An isoleucine juts from a helix of the target, an archaeal PqqD family protein, and both helices of a 64-residue minibinder reach it. The structures and binding changes described here come from computation, and none has been observed in an experiment.

Target sequence: MLIPDDKIPVRLPVKWYFDDNIPNIIIIEYEKKFSKIESFLSKLLKSPTSVKRTLDVMNSRLWFLMDGNNNFSDIIDMMESEFKEDIIPSKQRITTSIMNFIELRLVTLLTKSEELCWSIEPFKIPNS

Starting binder: HTEKERILEEFFRLFPEEFQEKLARLREFVENGGYPQDAANMMNMFLQDAASDFEALLEYLAQQ

A model of the two together, with the target as the first chain:
């Protein structure tokens, strides 16, 4: 048990957007900082490398719910309502996903929603 | 050895190391009660990262 029920998981200000072709699927673009491969490439290219990650259905919904308005207990309830048997054991699997996002520096935990001081909105495509 | 060949050799040295490290972590995850579909999703994410890295490397080499 790593996440208290009243903590608020929230996505950090990274580039993300919805897939144009698959409804409700989220794509995240971010800098991966701890891979030997990305370190090698960063030195070679003399710039940070970015990676593009397509989330599956469950992680896409989880990502969207982490908007600073839902504590961990709320997120579990909403995910169970939508996915039912498909995410059992739900608390364990949702915790795993959130901890993976935290390890990648994509998500953080707030104690109060008022601590949120950054944009959680998706990337806006010009002329769309 | 050309500079392009040396760069490619370094990538091909690094990728198998990262892949084996990821496999070891996923094996441990499942052995500790992790759900198999979650392990598969984590592997898919690793492979997406690797494909993106390889594409960036090839684009760099094409410009040299």
């Amino acid at each position: 048990m790593l996440i208290p029920d009243d903590k608020i998981p929230v996505r950090l200000p990274v580039k993300w957007y919805f897939d144009d072709n698959i409804p409700n699927i989220i794509i995240i673009e971010y800098e991966k900082k701890f891979s030997k491969i990305e370190s090698f490439l960063s030195k070679l290219l003399k710039s940070p490398t970015s990676v593009k990650r397509t989330l599956d259905v469950m992680n896409s919904r989880l990502w969207f719910l982490m908007d600073g308005n839902n504590n961990f207990s709320d997120i579990i309830d909403m995910m169970e309502s939508e996915f039912k048997e498909d995410i059992i054991p739900s608390k364990q699997r949702i915790t795993t996903s959130i901890m993976n996002f935290i390890e990648l520096r994509l998500v953080t935990l707030l104690t109060k929603s008022e601590e949120l001081c950054w944009s959680i909105e998706p990337f806006k495509i010009p002329n769309s | 050895h050309t500079e392009k060949e040396r760069i490619l050799e370094e990538f091909f040295r690094l990728f198998p190391e990262e892949f084996q490290e990821k496999l070891a972590r996923l094996r441990e995850f499942v052995e500790n009660g992790g759900y198999p579909q979650d392990a598969a999703n984590m592997m898919n994410m690793f492979l997406q990262d690797a494909a993106s890295d390889f594409e960036a490397l090839l684009e760099y080499l094409a410009q040299q």

That isoleucine is the target's Ile37. Every swap below is in the binder, and each mutant is made from and compared with the parent, the best design up to that point.

## Mutant 1

Q: Glu3 has no steady contact, loop residue Tyr35 rests on target Pro89 and Arg93, and Asp53 touches target Ile37, Leu41 and the like-charged Glu38. What do Glu3→Arg, Tyr35→His and Asp53→Glu do?

A: They are predicted to be very harmful. The mutant cannot be placed reliably on the target, so contacts offer no explanation.

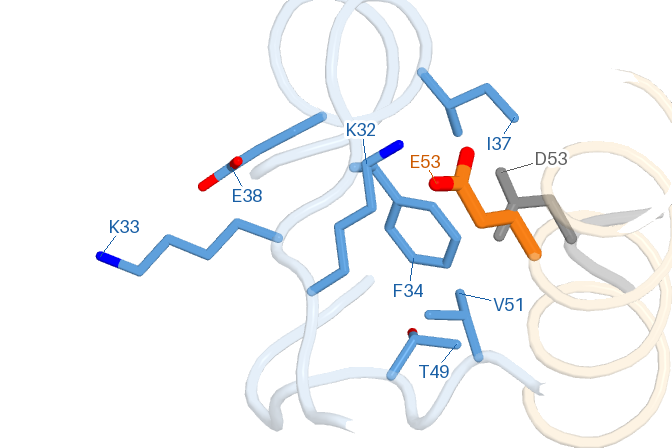
Asp53→Glu near target Lys32, Ile37 and Glu38, with the old side chain gray, the new one orange and target residues blue. These views use one predicted model apiece and draw its polar contacts as dashes; the discussion ignores those that don't recur across predictions.

## Mutant 2

Q: Leu14 lies against target Lys36, Ile37 and Phe40, Glu21 pairs with target Lys36, and Tyr35 meets target Pro89 and Arg93. How do Leu14→Phe, Glu21→Leu and Tyr35→Phe fare?

A: This set is predicted to be severely harmful, and its position is uncertain. Phenylalanine may be too bulky at 14, though a salt bridge and a hydroxyl go too.

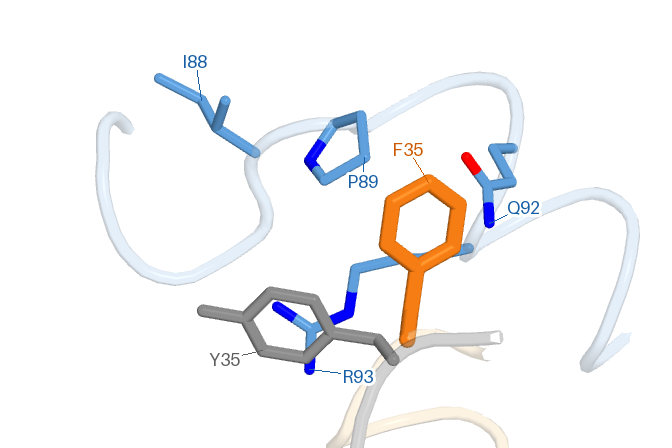
Tyr35→Phe, overlaid on the parent's pose, near target Pro89 and Arg93.

## Mutant 3

Q: Glu28 has no lasting partner, while Tyr35 leans on target Pro89 and Arg93. What follows from Glu28→Ala with Tyr35→His?

A: The pair is predicted to be plainly harmful. No dependable complex emerges. The smaller ring might cover less of the target, but its effect is not isolated.

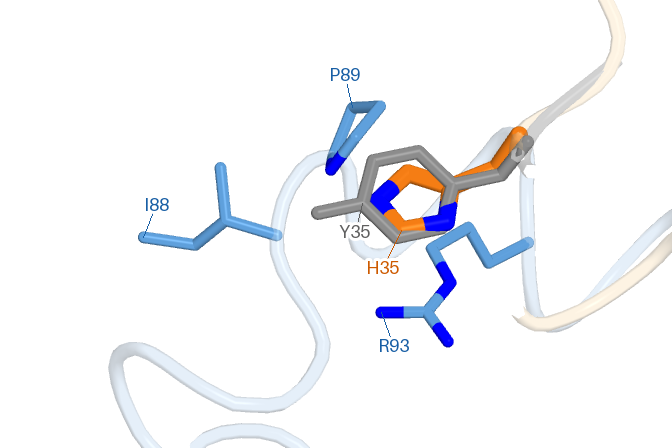
Tyr35→His beside target Ile88, Pro89 and Arg93.

## Mutant 4

Q: Glu10 touches target Phe40, Phe15 touches target Ile37, and Glu18 meets target Ile37 and Lys36, hydrogen bonding to the lysine's backbone. What about Glu10→Lys, Phe15→His and Glu18→Arg?

A: The prediction is very harmful, with no trustworthy placement. Two charge reversals near target Lys36 could repel it, and histidine is a more polar partner for the isoleucine.

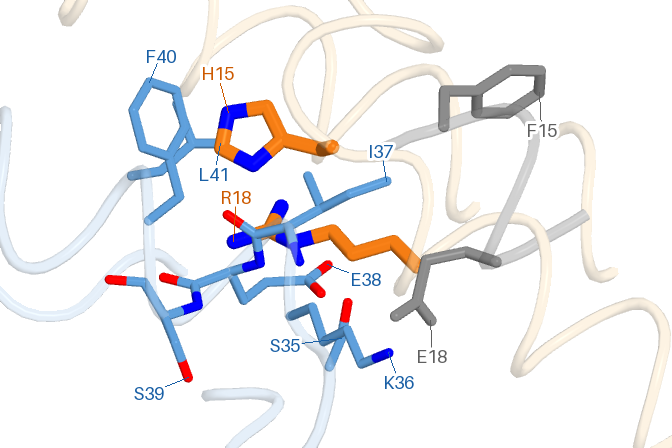
Glu18→Arg and Phe15→His, overlaid on the parent's pose, by target Lys36 and Ile37.

## Mutant 5

Q: Glu18 hydrogen bonds to the backbone of target Lys36, and Phe29 sits on target Thr96. What happens with Glu18→Gln and Phe29→Asp?

A: Together they are predicted to be highly harmful. The binding mode is unresolved. Glutamine may accept the bond less well than a carboxylate, and aspartate cannot supply a ring's nonpolar surface.

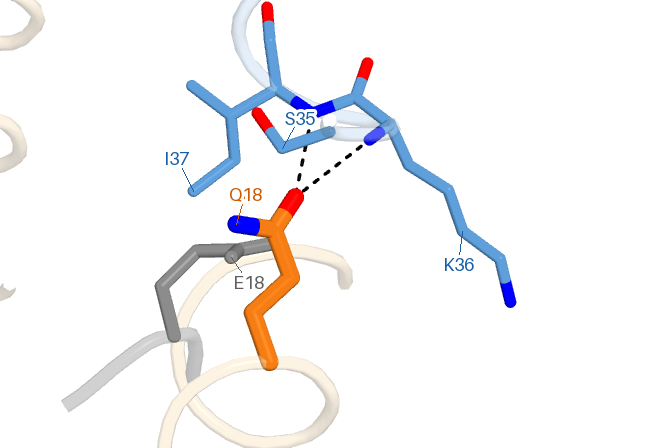
Glu18→Gln next to target Ser35, Lys36 and Ile37.

## Mutant 6

Q: Phe15 touches target Ile37, Arg25 pairs with target Glu103, Tyr35 rests on target Pro89 and Arg93, and Asp53 sits close to target Glu38. How do Phe15→Leu, Arg25→Lys, Tyr35→His and Asp53→Glu combine?

A: They are predicted to be helpful, and all four pass into the new parent. Leu15 and Lys25 keep their partners, while His35 retains only target Arg93. Glu53 forms a salt bridge with target Lys32 and lies against target Ile37, Leu41 and Val51, its extra length apparently trading repulsion for attraction.

Elsewhere, binder Glu18 leaves target Lys36 for Lys32, and binder Glu21 loses its salt bridge. Binder Gln37 and Asp49 gain hydrogen bonds to target Arg93 and Tyr30, respectively. His35 and Glu53 were also in mutant 1, so their value seems to depend on the accompanying swaps.

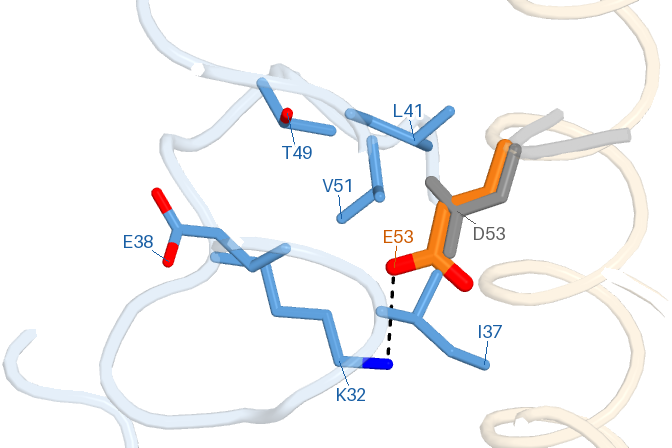
Asp53→Glu among target Lys32, Ile37, Glu38, Leu41 and Val51.

## Mutant 7

Q: Phe11 and Leu14 both contact target Ile37, and Ser52 touches target Val51 and hydrogen bonds to the backbone of target Lys52. What do Phe11→Met, Leu14→Val and Ser52→Ile bring?

A: These swaps are predicted to be very harmful, leaving the docking in doubt. Isoleucine has no hydroxyl to offer the target's strand, and the other two may loosen the nonpolar fit.

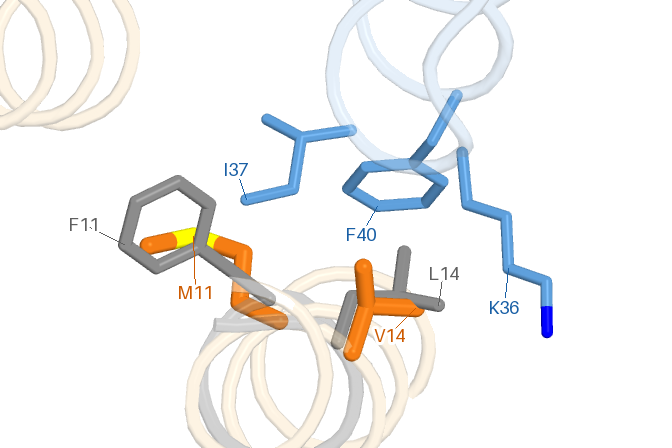
Leu14→Val and Phe11→Met, overlaid on the parent's pose, facing target Lys36, Ile37 and Phe40.

## Mutant 8

Q: In the second helix, Asp38 forms a salt bridge with target Arg93, and Met45 lies along target Arg53. What comes of Asp38→Pro and Met45→Phe?

A: A strongly harmful change is predicted, without a credible binding arrangement. Proline removes the charge, and a rigid ring may follow an arginine less well than flexible methionine.

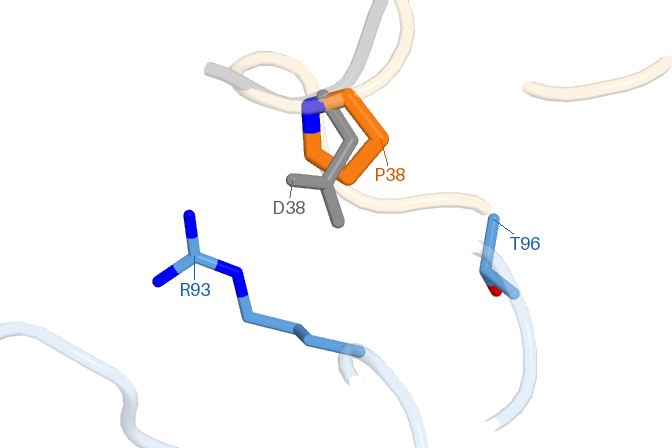
Asp38→Pro, overlaid on the parent's pose, near target Arg93 and Thr96.

## Mutant 9

Q: Ile7 contacts target Leu44, and Asp38 pairs with target Arg93. How does the binder respond to Ile7→Arg and Asp38→Thr?

A: This pair is predicted to be very harmful. Where the mutant sits is unclear. Arginine probably suits the leucine poorly, and neutral threonine cannot form the salt bridge.

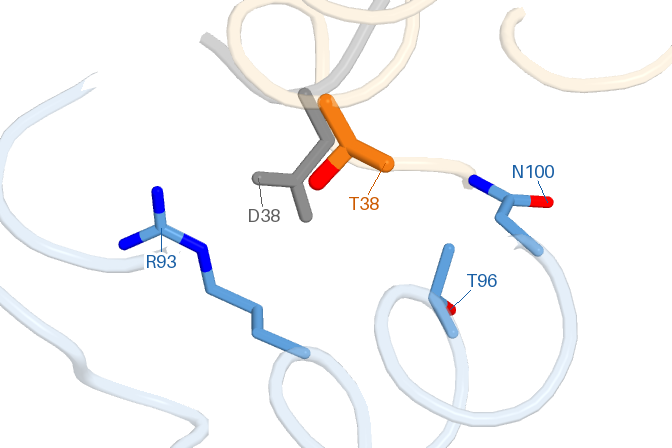
Asp38→Thr, overlaid on the parent's pose, by target Arg93, Thr96 and Asn100.

## Mutant 10

Q: Glu9, Glu21 and Glu31, all in the first helix, have no steady target contact in this parent. What is the effect of Glu9→Gln, Glu21→Ala and Glu31→Ala?

A: The trio is predicted to be helpful and is carried forward. None of the new residues engages the target. Binder Glu18 returns from target Lys32 to the backbone of target Lys36, and binder Asp49 gains a salt bridge with target Lys32. Less repulsion within an acidic binder, or alanine's preference for helices, might explain the gain.

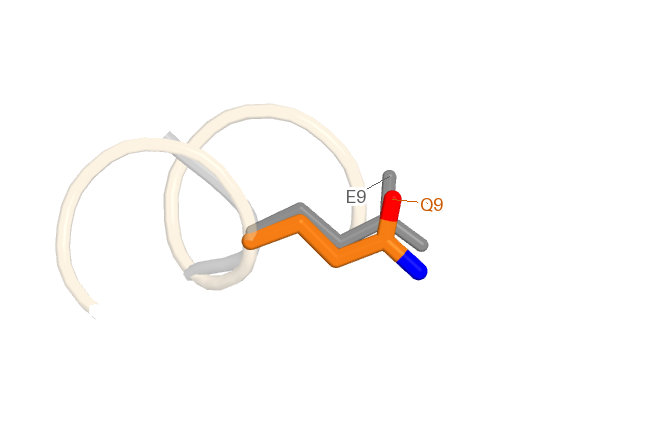
Glu9→Gln, with no target residue close enough to draw.

## Mutant 11

Q: Asp49 hydrogen bonds to target Tyr30 and pairs with target Lys32 and Arg53, while Tyr60 covers target Leu44 and Leu45. What do Asp49→Thr and Tyr60→Trp do?

A: They are predicted to be severely harmful, and no reliable fit is found. Threonine gives up two salt bridges, and tryptophan may crowd the leucines.

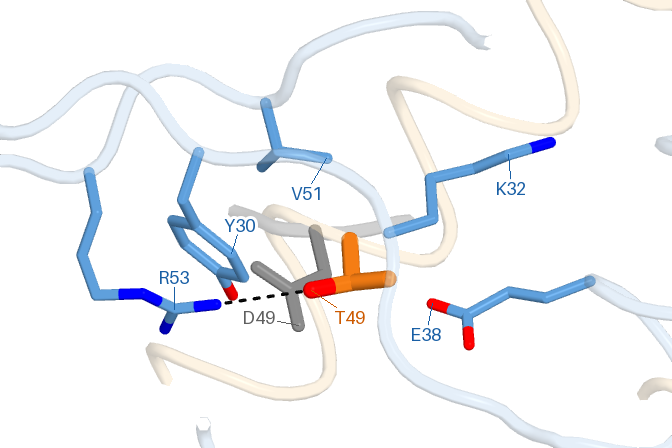
Asp49→Thr near target Tyr30, Lys32, Val51 and Arg53.

## Mutant 12

Q: Leu15 touches target Ile37, Glu17 pairs with target Lys36, and Glu18 bonds to that lysine's backbone. How do Leu15→Lys, Glu17→Tyr and Glu18→Asp turn out?

A: The combination is predicted to be very harmful. Its orientation is uncertain. Lysine brings charge to a nonpolar contact, tyrosine cannot make the salt bridge, and aspartate may fall short of the backbone.

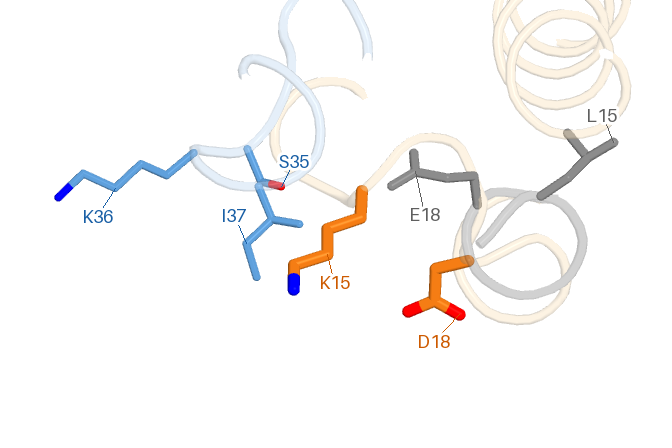
Glu18→Asp and Leu15→Lys beside target Ser35, Lys36 and Ile37.

## Mutant 13

Q: Asp38 pairs with target Arg93, Asn41 grazes target Asp56 and Asn59, and Asp49 bridges target Lys32 and Arg53. What about Asp38→Glu, Asn41→Asp and Asp49→Asn?

A: Though chemically modest, they are predicted to be highly harmful, with no convincing complex. Asn49 keeps the shape but loses the charge, Asp41 may repel target Asp56, and Glu38 may overreach.

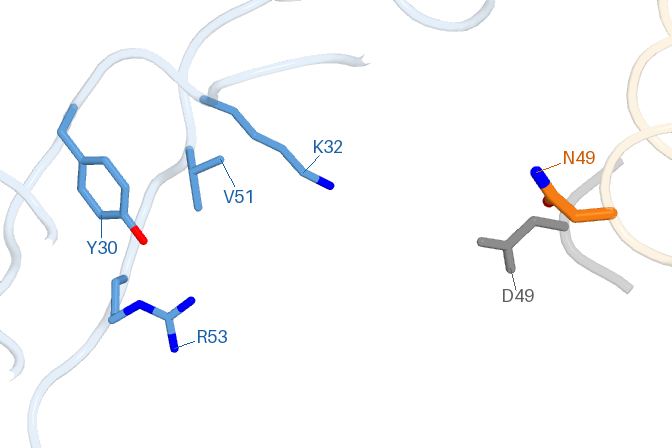
Asp49→Asn facing target Tyr30, Lys32 and Arg53.

## Mutant 14

Q: Glu10 touches target Phe40, Glu18 bonds to the backbone of target Lys36, His35 rests on target Arg93, and Asn41 brushes target Asp56. What follows from Glu10→Tyr, Glu18→Tyr, His35→Glu and Asn41→Lys?

A: The four are predicted to be very harmful. Although Glu35 and Lys41 could meet opposite charges, no dependable placement results. Losing the carboxylate at 18 is one possible cause.

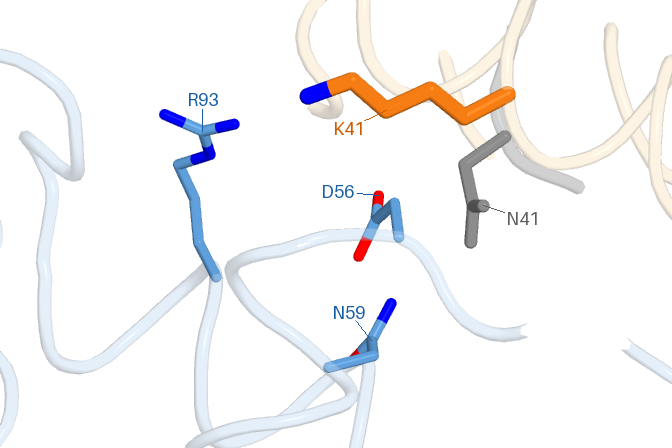
Asn41→Lys, overlaid on the parent's pose, near target Asp56, Asn59 and Arg93.

## Mutant 15

Q: Gly34 in the loop skims target Gln92, and Asp49 engages target Tyr30, Lys32, Val51 and Arg53. How do Gly34→Ser and Asp49→Ile fare?

A: Again the prediction is strongly harmful, with the binding mode unsettled. Isoleucine could suit the valine but leaves the polar partners unsatisfied, and serine may strain the turn.

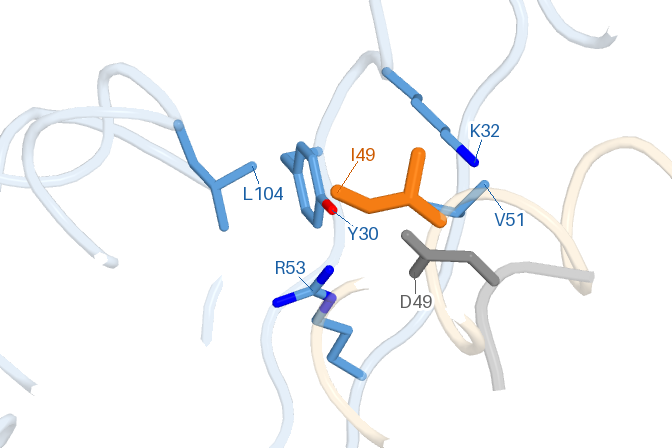
Asp49→Ile, overlaid on the parent's pose, among target Tyr30, Lys32, Val51 and Arg53.

## Mutant 16

Q: Phe11 presses on target Ile37, and Glu17 forms a salt bridge with target Lys36. What happens with Phe11→Ile and Glu17→Asp?

A: This pair is predicted to be very harmful and cannot be positioned with confidence. Both swaps preserve chemical character but shorten the side chain, which suggests that reach matters.

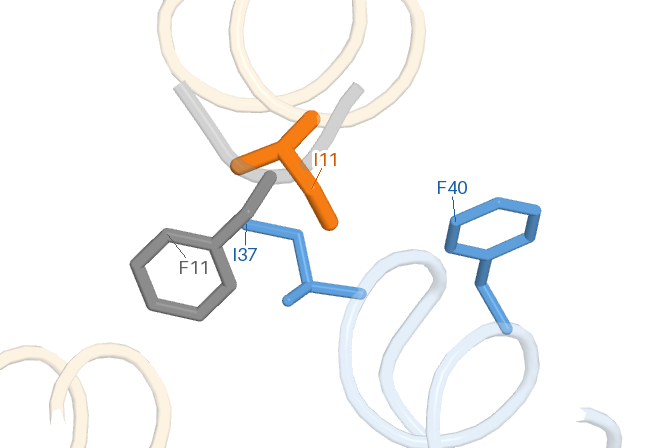
Phe11→Ile beside target Ile37 and Phe40.

## Mutant 17

Q: Ile7 and Tyr60 contact target Leu44, Leu14 meets target Lys36, Ile37 and Phe40, and Phe29 covers target Thr96. What do Ile7→Ala, Leu14→Arg, Phe29→Gly and Tyr60→Thr do?

A: They are predicted to be severely harmful, and the docking is unreliable. Three nonpolar contacts probably shrink, while arginine brings a like charge toward target Lys36.

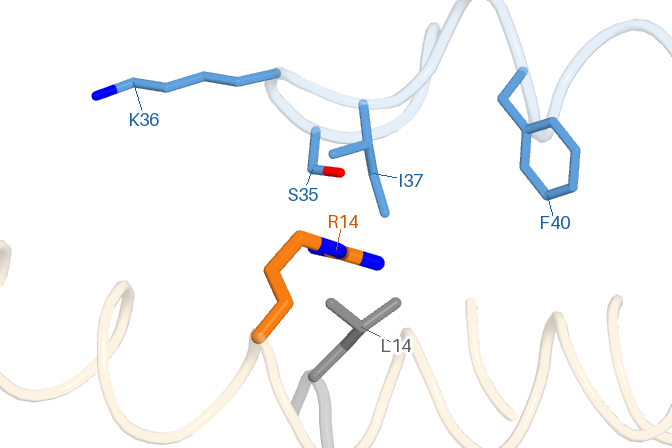
Leu14→Arg near target Lys36, Ile37 and Phe40.

## Mutant 18

Q: Glu10 touches target Phe40, Glu17 pairs with target Lys36, and Asp49 pairs with target Lys32 and Arg53. What comes of Glu10→Val, Glu17→Asp and Asp49→Glu?

A: The set is predicted to be very harmful. Val10 still touches target Phe40, and Glu49 keeps both salt bridges and the hydrogen bond to target Tyr30, though it packs less against target Lys32. Asp17 loses its partner. That is the clearest change and fits mutant 16, but neither mutant tests Asp17 alone.

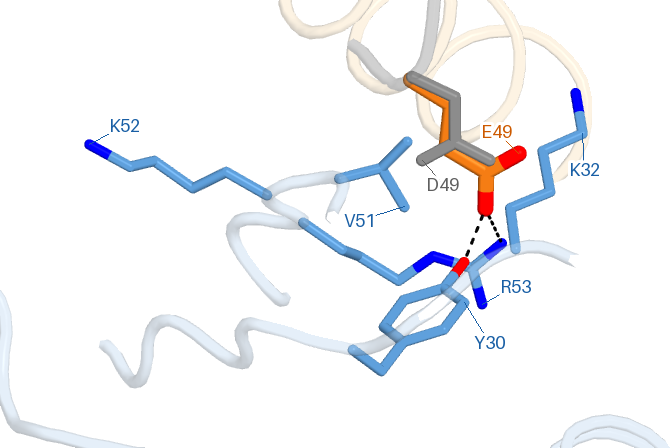
Asp49→Glu by target Tyr30, Lys32, Val51 and Arg53.

## Mutant 19

Q: Pro16 in the first helix and Met43 in the second make no steady contact with the target. How do Pro16→Arg and Met43→Lys turn out?

A: Both are kept, as the pair is predicted to be helpful. Neither new residue engages the target, but binder Phe11 now also reaches target Leu41, and binder Glu18 settles against target Lys36. Removing a proline may regularize the first helix, although the contacts cannot show which swap matters.

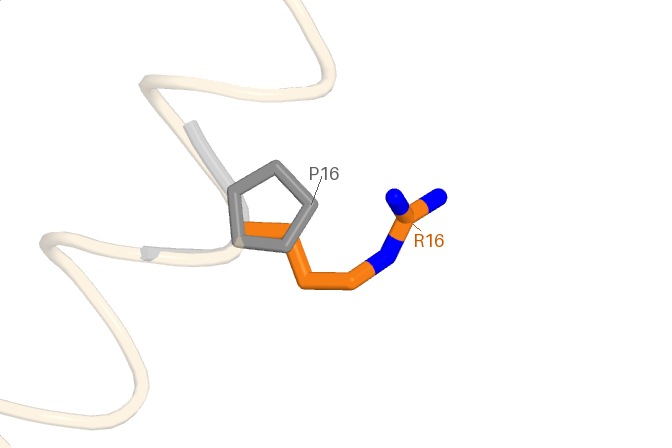
Pro16→Arg, with no target residue near enough to show.

## What the target wants

Mutant 19 is the best design overall, combining the swaps of mutants 6, 10 and 19. It is predicted to be far better than the start, with a confidently modelled interface.

Final binder: HTEKERILQEFFRLLREEFQAKLAKLREFVANGGHPQDAANMKNMFLQDAASEFEALLEYLAQQ

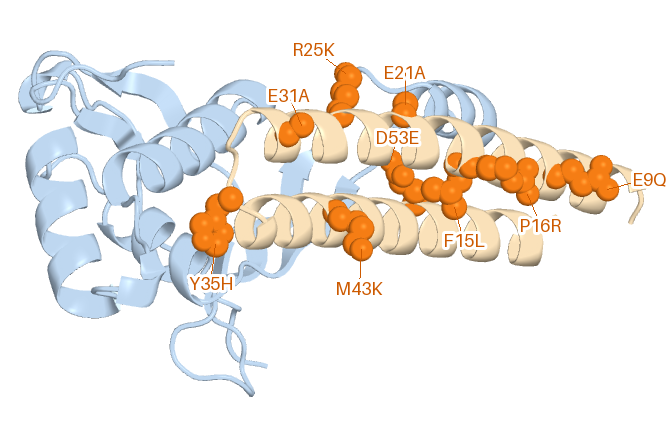
The final complex, with the target pale blue, the binder pale orange and side chains that differ from the start as orange spheres.

The predictions favor close nonpolar packing on target Ile37, Phe40, Leu41, Leu44 and Leu45, supplied by binder Ile7, Phe11, Leu14, Leu15, Leu57 and Tyr60. Binder Phe29 covers target Thr96, and binder Met45 lies along target Arg53.

They also favor acids of the right length facing the target's positive charges: binder Glu17 for Lys36, Asp38 for Arg93, Asp49 for Lys32 and Arg53, and Glu53 for Lys32. Binder Glu18, Gln48 and Ser52 add hydrogen bonds to the target's backbone.

Because swaps always came in groups, the lessons for single positions are inferences. The predictions favor tuning residues outside the interface, as in mutants 10 and 19. They argue against shrinking or charging the nonpolar contacts, shortening Glu17 or Glu18, and neutralizing Asp38 or Asp49.